Engineer: The target is the bacterial UPF0235 protein GEV07_06665, with this sequence: MRFPVRVQAGARRTAVGGQRDSRYGPAVIVAVTARAVEGKANEAVRRAIAAEFGVRPAAVRLVAGERSKDKLVEVDPAPPASSKRLDELRTEAV

The starting binder is a nanobody: QVQLQESGGGLVQPGSSLRLSCAASGFTFSNYEMHWVRQAPGKGPEWVSIILGDGDFTNYATSVKGRFSISRDNPSKTLYLQMNSLRPEDSAVYYCARPTDDDSYDDIFILLGYRGQGTQVTVSS

Predicted structure:
């Protein structure tokens, strides 16, 4: 399952939810406390997504936008309810 | 020289379908993601859809999801937009677009600097 995310680095706390326009279409907002320096924000994003889908971080990879706030993410294998969970995350306030 | 030419627009009734085409030349088509954007009179541009170079990911604006389908044929260097269940609010000039090679911009309409002349779609009862 591939979906776009919009990263907010250096946030007060980690949060996943809401949506914003991105290069890859409407994207789930992923706020992380890690700074946008080298790979630190990317690892924090992968872990935050893994937690939201109940998967290991190894199941989450960046398909595109490694150096960008706009990223395309893949969860593989995706749990059975992943599409429904993704839709819920897009509509949640954080 | 990047060239994009849209075609397939027209005047149709609500509930109709149209298929837009975009002929691409002057670049390696399969290396680039492609987009559709649209602009209605008196409005700012609106992003509609994306397809990656290999076709392995597509996405849509919420307003068109489930009704529009983007596709590409890399051998013929052609991008398509299948528009079903057309509504009056879909009336606009439709542009195919390719991003510039400078991807530092946060504004999608600055990033999508290569566009054709557009094709008019009018949905009217």
């Amino acid at each position: 399952m591939r979906f776009p995310v919009r990263v907010q680095a250096g946030a007060r706390r980690t949060a996943v939810g809401g949506q914003r326009d991105s290069r890859y279409g409407p994207a789930v907002i992923v706020a992380v406390t890690a700074r946008a320096v080298e790979g630190k924000a990317n690892e924090a994003v992968r872990r935050a997504i893994a937690a939201e889908f109940g998967v290991r971080p190894a199941a989450v990879r960046l398909v595109a936008g490694e150096r960008s706030k706009d990223k395309l993410v893949e969860v593989d294998p995706a749990p059975p309810a992943s599409s429904k969970r993704l839709d819920e995350l897009r509509t949640e306030a954080v | 020289q990047v060239q994009l030419q849209e075609s397939g627009g027209g005047l149709v009734q609500p509930g109709s379908s149209l298929r837009l085409s975009c002929a691409a030349s002057g670049f390696t088509f399969s290396n680039y993601e492609m987009h559709w954007v649209r602009q209605a009179p008196g409005k700012g541009p609106e992003w509609v859809s994306i397809i990656l170079g290999d076709g392995d990911f597509t996405n849509y604006a919420t307003s068109v999801k489930g009704r529009f389908s983007i596709s590409r044929d890399n051998p013929s260097k052609t991008l398509y937009l299948q528009m079903n269940s057309l509504r009056p609010e879909d009336s606009a000039v439709y542009y195919c677009a390719r991003p510039t090679d400078d991807d530092s911009y946060d504004d999608i309409f600055i990033l999508l600097g290569y566009r054709g002349q557009g094709t008019q779609v009018t949905v009217s009862s």

Where do they meet?

Analyst: The site centers on a target loop bearing Arg23 and Tyr24, beside strands carrying Arg2 and Leu72. The nanobody's CDR1 and CDR3 loops meet Arg23, while CDR2 covers Tyr24 and the strands. Numbering is sequential along each chain. Every structure and binding effect here is computed by a predictive model rather than measured.

Engineer: What does D56S in CDR2 do?

Analyst: It is predicted to boost binding. The binder's Asp56 only grazes target Arg2, whereas Ser56 hydrogen-bonds to it. A well-placed hydroxyl seems to be worth more here than an opposite charge that makes little contact. This candidate becomes the current lead.

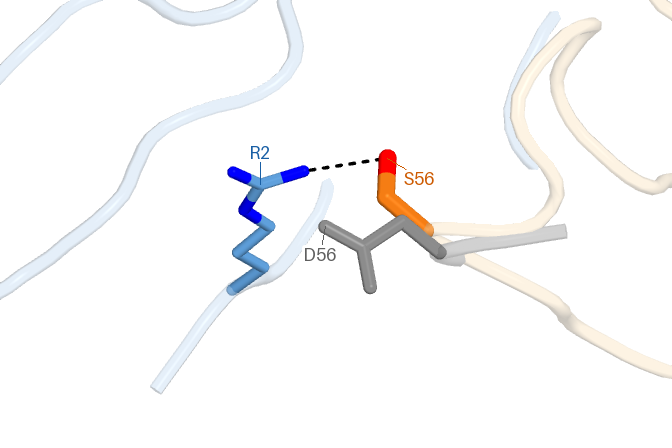
D56S beside target Arg2, with the old side chain gray, the new one orange and target residues blue. Throughout, dashed lines are the polar contacts of just the one model drawn; the discussion ignores those that don't recur across predictions.

Engineer: And S56W at the same position?

Analyst: That is computed to be strongly unfavorable. It removes the hydroxyl that bonds to target Arg2, and the nanobody can no longer be placed reliably. The indole may be too bulky for this spot.

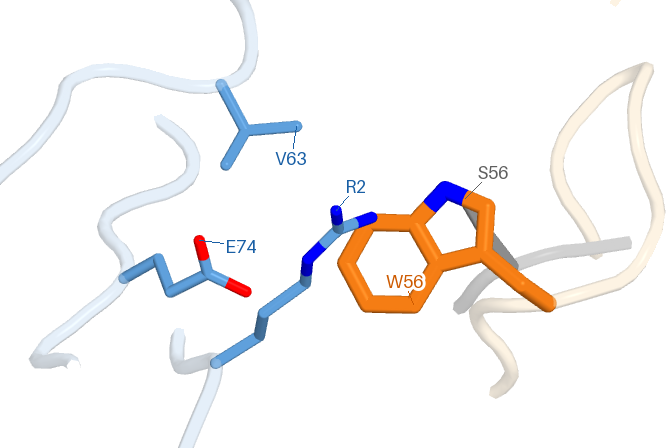
S56W overlaid on the earlier pose, near target Arg2, Val63 and Glu74.

Engineer: What about S56E/N59Y/D106E/L111Q, across CDR2 and CDR3?

Analyst: The set is predicted to diminish binding sharply. In the current lead, Ser56 bonds to target Arg2, Asn59 bonds to the backbone of target Tyr24, Asp106 forms a salt bridge with target Arg6, and Leu111 rests against target Arg23. Changing all four leaves no dependable structure, and no single mutation can be blamed.

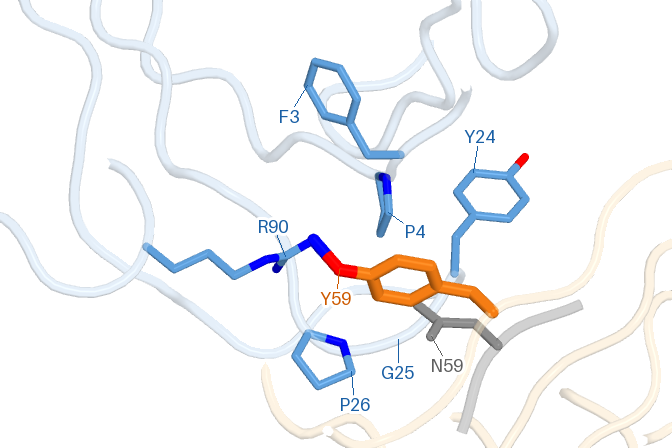
N59Y among target Pro4, Tyr24, Pro26 and Arg90.

Engineer: How does N59W fare alone?

Analyst: It is computed to be very unfavorable. The hydrogen bond to the target's Tyr24 backbone gives way to packing against target Phe3, Pro4, Leu86 and Arg90. The nanobody shifts, its Ser56 loses target Arg2, and its Ile108 and Leu111 leave target Arg23. The new surface apparently cannot repay those losses.

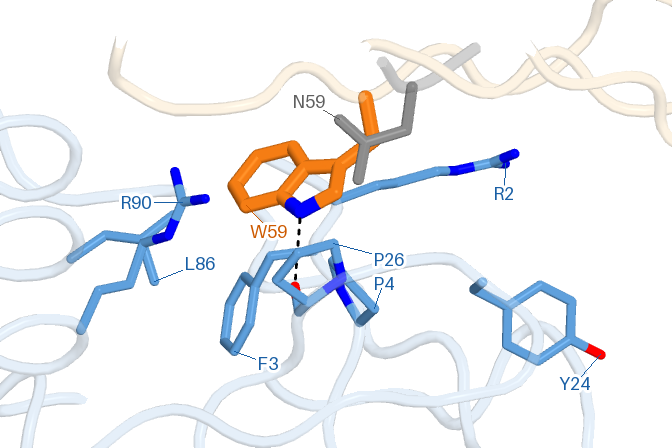
N59W with target Phe3, Pro4, Tyr24, Leu86 and Arg90.

Engineer: And E33D/N59M/I108D/L111E, spanning all three CDRs?

Analyst: This candidate is predicted to diminish binding greatly, and its placement is uncertain. It shortens the binder's Glu33, which forms a salt bridge with target Arg23, and turns two hydrophobic neighbors of that arginine into acids. Methionine also lacks the hydrogen-bonding amide of binder Asn59. Extra negative charge may be a poor substitute for fit, though the effects cannot be separated.

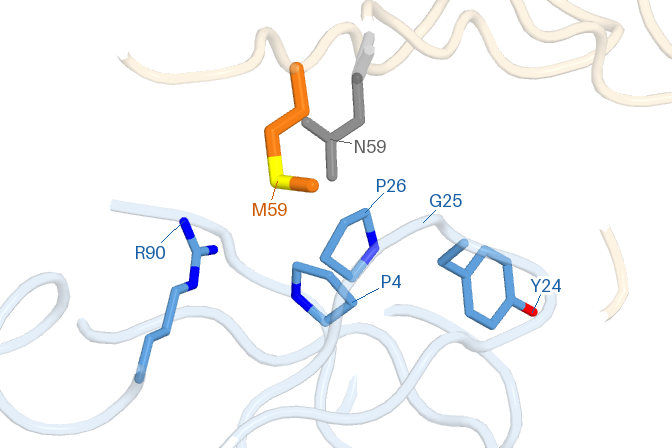
N59M near target Tyr24, Gly25 and Pro26.

Engineer: What happens with I50A/F57D in CDR2?

Analyst: The pair is computed to be highly unfavorable. The binder's Ile50 normally lies against target Tyr24, and its Phe57 against target Arg2 and Leu72. Alanine and aspartate remove much of that nonpolar surface, which may be why no clear binding arrangement emerges.

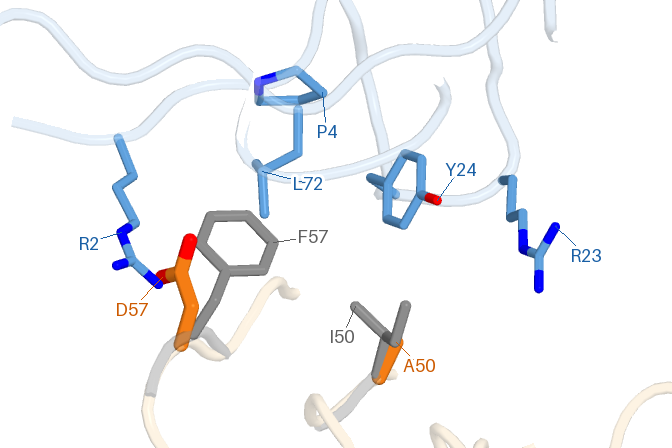
I50A/F57D overlaid on the earlier pose, with target Arg2, Tyr24 and Leu72.

Engineer: And F57L by itself?

Analyst: It is predicted to diminish binding severely. The phenyl ring that meets target Arg2 and Leu72 is gone, and the complex has no trustworthy pose. Leucine is hydrophobic too, so the position probably needs a broad, flat aromatic face.

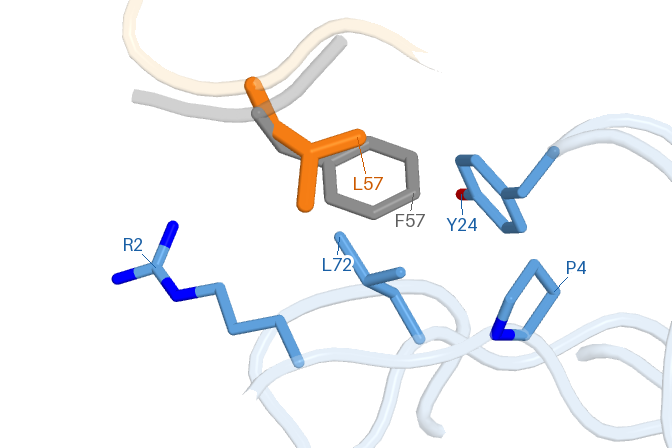
F57L beside target Arg2, Pro4, Tyr24 and Leu72.

Engineer: What does E33Y do in CDR1?

Analyst: It is computed to be strongly unfavorable. The salt bridge to target Arg23 disappears, and the tyrosine merely brushes target Arg23 and Tyr24. The binder's Leu52 picks up target Leu72, seemingly too little to offset the lost charge pair.

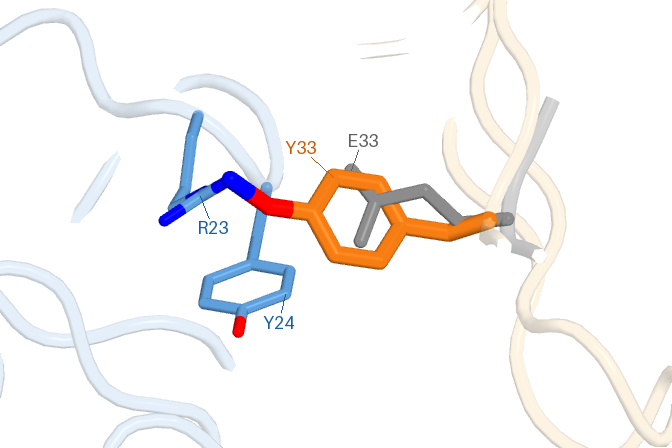
E33Y near target Arg23 and Tyr24.

Engineer: How about H35W/I50Q/S56E/I108Y?

Analyst: Together they are predicted to diminish binding steeply. Large rings replace the binder's His35, at the fringe of target Arg23, and its Ile108, which presses against that arginine. The partners of target Tyr24 and Arg2 change too. Crowding and lost packing are plausible causes, but there is no reliable structure to check.

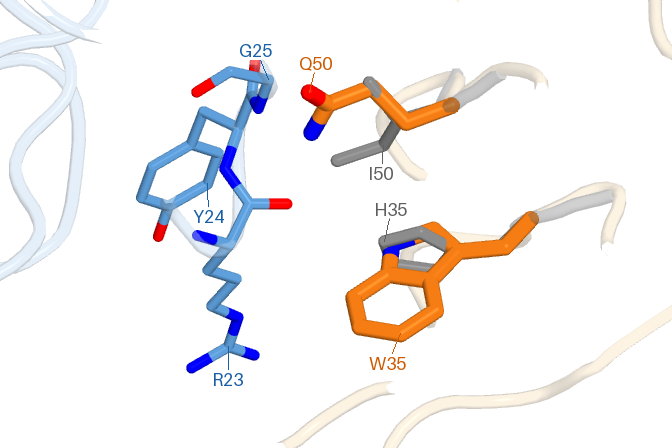
H35W/I50Q overlaid on the earlier pose, with target Arg23, Tyr24 and Gly25.

Engineer: And S56Q/F57E?

Analyst: That candidate is computed to be very unfavorable, with no settled placement. Both original residues engage target Arg2, one by hydrogen bonding and one by packing. Glutamate could attract that arginine, but it is probably a poor replacement for a ring beside target Leu72.

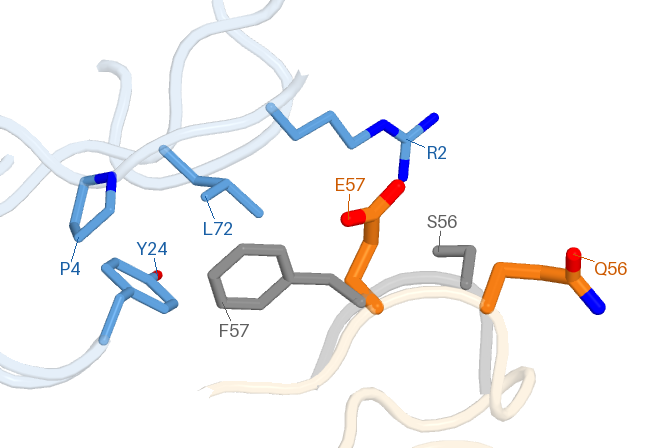
S56Q/F57E overlaid on the earlier pose, with target Arg2 and Leu72.

Engineer: What about E33Q?

Analyst: It is predicted to diminish binding, though less than E33Y. Glutamine keeps roughly the shape of glutamate without its charge, and the salt bridge fades to a glancing contact with target Arg23 and Tyr24. That suggests the charge itself matters.

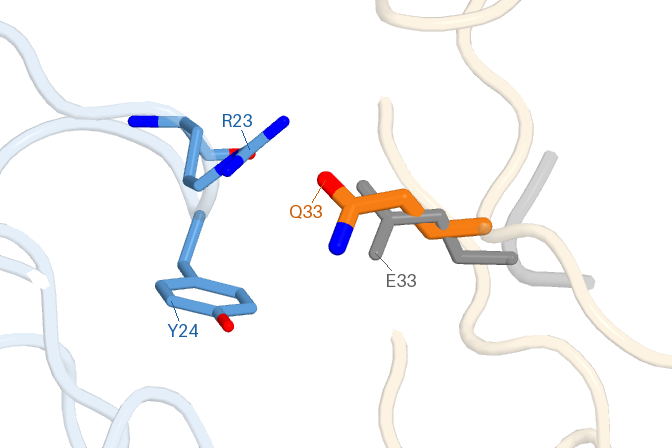
E33Q beside target Arg23 and Tyr24.

Engineer: And E33L/F57I/D103N/L111I?

Analyst: The combination is computed to be highly unfavorable and yields no convincing pose. It removes the Glu33 salt bridge and the Phe57 ring from the binder, each a costly loss alone. The binder's Asp103, only lightly touching target Arg23 in the current lead, and its Leu111, packed against that arginine, also change, with unknown effect.

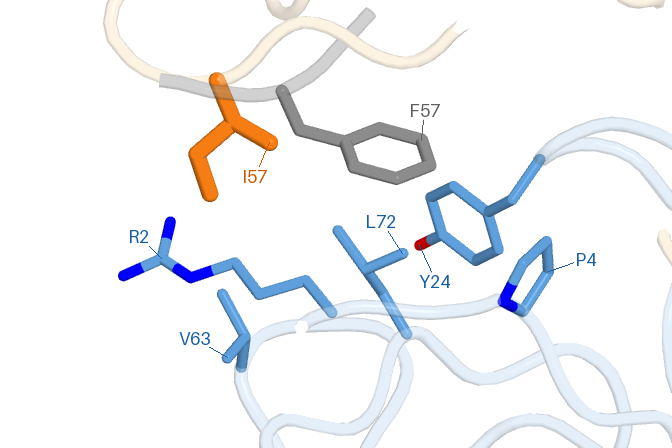
F57I among target Arg2, Tyr24, Val63 and Leu72.

Engineer: How does S56K/F57W/N59I/L111N fare?

Analyst: It is predicted to diminish binding greatly. Lysine puts a positive charge where serine bonds to target Arg2, isoleucine's side chain cannot bond to the target's Tyr24 backbone, and asparagine offers target Arg23 less nonpolar surface. The ring facing target Leu72 also grows. With the pose unresolved, individual contributions remain unclear.

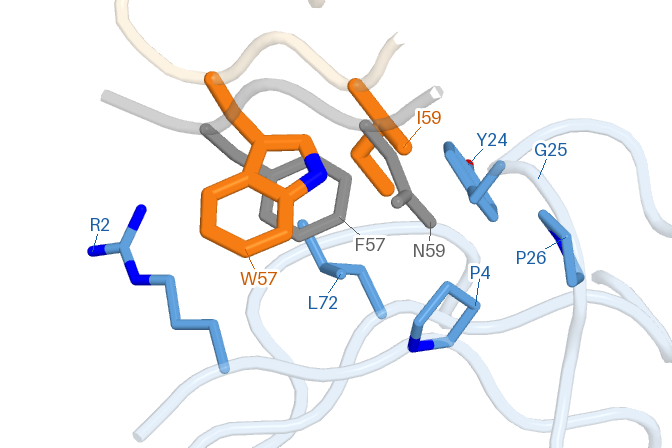
F57W/N59I with target Arg2, Pro4, Tyr24 and Leu72.

Engineer: What about L52F/F57L/N59Q/I108L?

Analyst: This set is computed to be strongly unfavorable. In a shifted pose, the binder's Phe52 reaches target Leu72 as well as Tyr24, but its Leu57 loses target Arg2 and its Gln59 lacks the backbone bond to Tyr24. Binder residue 108 moves from target Arg23 to Asp21, and the binder's Ser56 and Leu111 lose their partners. New contacts elsewhere apparently do not compensate, so even conservative swaps can add up to a different fit.

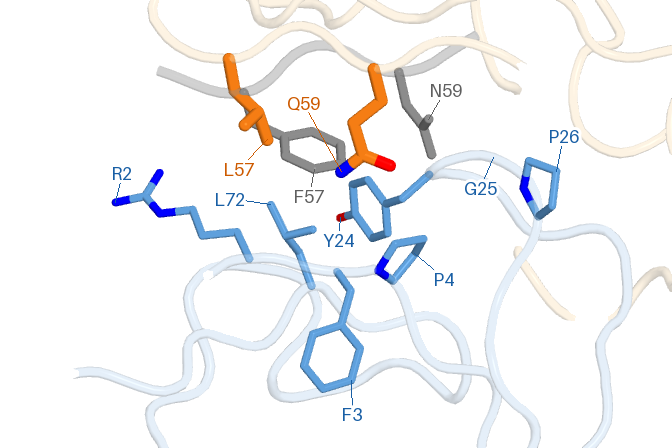
F57L/N59Q near target Arg2, Pro4, Tyr24 and Leu72.

Engineer: And H35Y/F57W, in CDR1 and CDR2?

Analyst: The pair is predicted to boost binding. The binder's Tyr35 hydrogen-bonds to target Arg23, which histidine hardly reaches. Its Trp57 keeps target Arg2 and Leu72 while adding Pro4 and Tyr24. The binder's framework Trp47 gains a bond to the target's Arg23 backbone and packing against Tyr24, while its Leu52 switches from target Tyr24 to Leu72. Longer reach and a broader ring may both help, but neither is isolated. Both join Ser56 in the current lead.

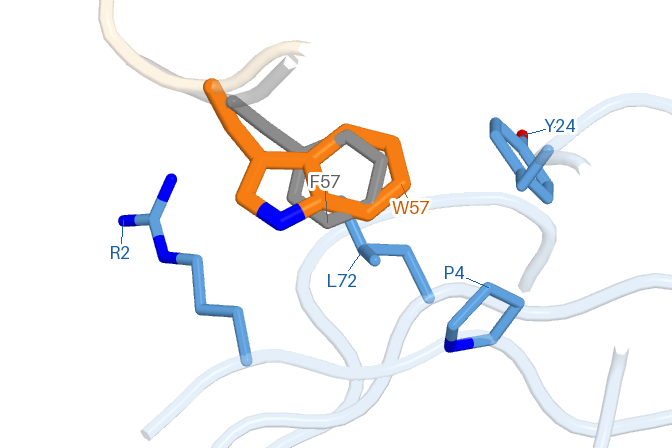
F57W with target Arg2, Pro4, Tyr24 and Leu72.

Engineer: What does D103E/S104T/Y105E/G113A do in CDR3?

Analyst: It is computed to be favorable, and all four carry forward. The binder's Glu103 skims target Arg23 and Ser68, as aspartate does, and both it and the neighboring Thr104 now brush target Arg67. Binder positions 105 and 113 have no lasting target contact before or after. These contacts do not explain the gain.

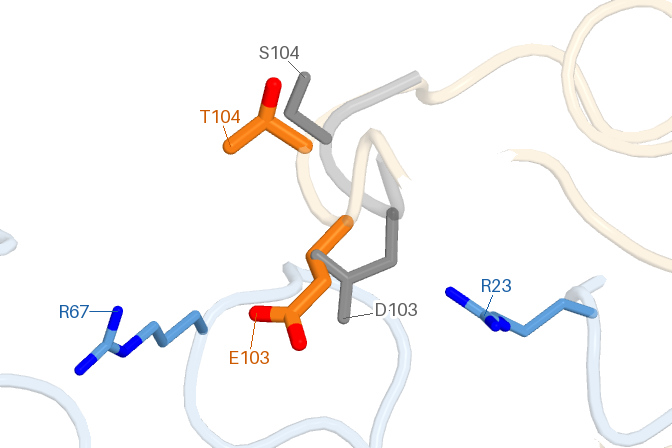
D103E/S104T near target Arg23 and Arg67.

Engineer: And I108E in the same loop?

Analyst: That mutation is predicted to diminish binding. Isoleucine lies against target Arg23, whereas glutamate finds no stable partner. The binder also loses its Glu33 salt bridge and a Tyr35 hydrogen bond to that arginine, with its Tyr35 and Phe109 packing there instead. The bridge to target Arg6 passes from binder Asp106 to Asp107. Isoleucine may help hold the target's Arg23 in place for its polar partners.

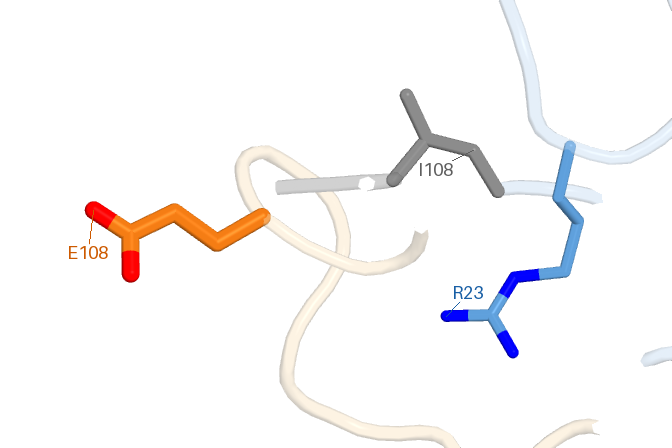
I108E beside target Arg23.

Engineer: Which design comes out best overall?

Analyst: The one carrying H35Y/D56S/F57W/D103E/S104T/Y105E/G113A, which is computed to be far more favorable than the start and has a confidently predicted interface. Its sequence is: QVQLQESGGGLVQPGSSLRLSCAASGFTFSNYEMYWVRQAPGKGPEWVSIILGDGSWTNYATSVKGRFSISRDNPSKTLYLQMNSLRPEDSAVYYCARPTDDETEDDIFILLAYRGQGTQVTVSS

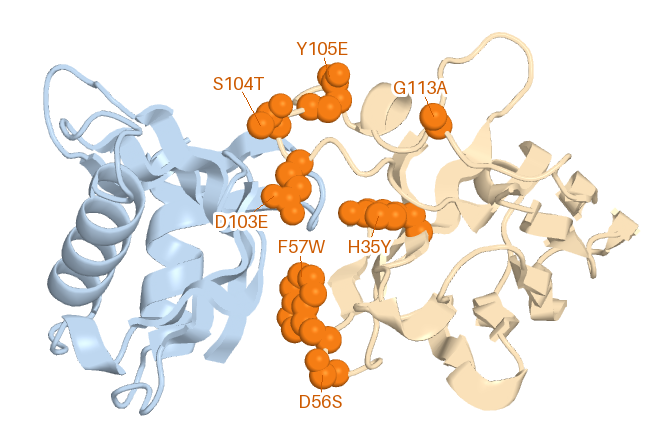
The whole final complex, with the target pale blue, the binder pale orange and side chains that differ from the start as orange spheres.

Engineer: So what does this target want from a binder?

Analyst: Around target Arg23, the predictions favor mixed chemistry from the binder: a charge from Glu33, hydrogen bonds from Tyr35 and Trp47, and nonpolar support from Ile108 and Leu111. Over target Arg2, Pro4, Tyr24 and Leu72, they favor a broad aromatic at binder position 57, backed by hydrophobic Ile50 and Leu52. The binder's compact polar Ser56 and Asn59 bond to target Arg2 and the Tyr24 backbone respectively, and its Asp106 pairs with target Arg6 and Lys69.

On the binder, the predictions argue against neutralizing position 33, removing the ring at 57, putting bulky residues at 56 or 59, and making 108 acidic simply because an arginine is nearby.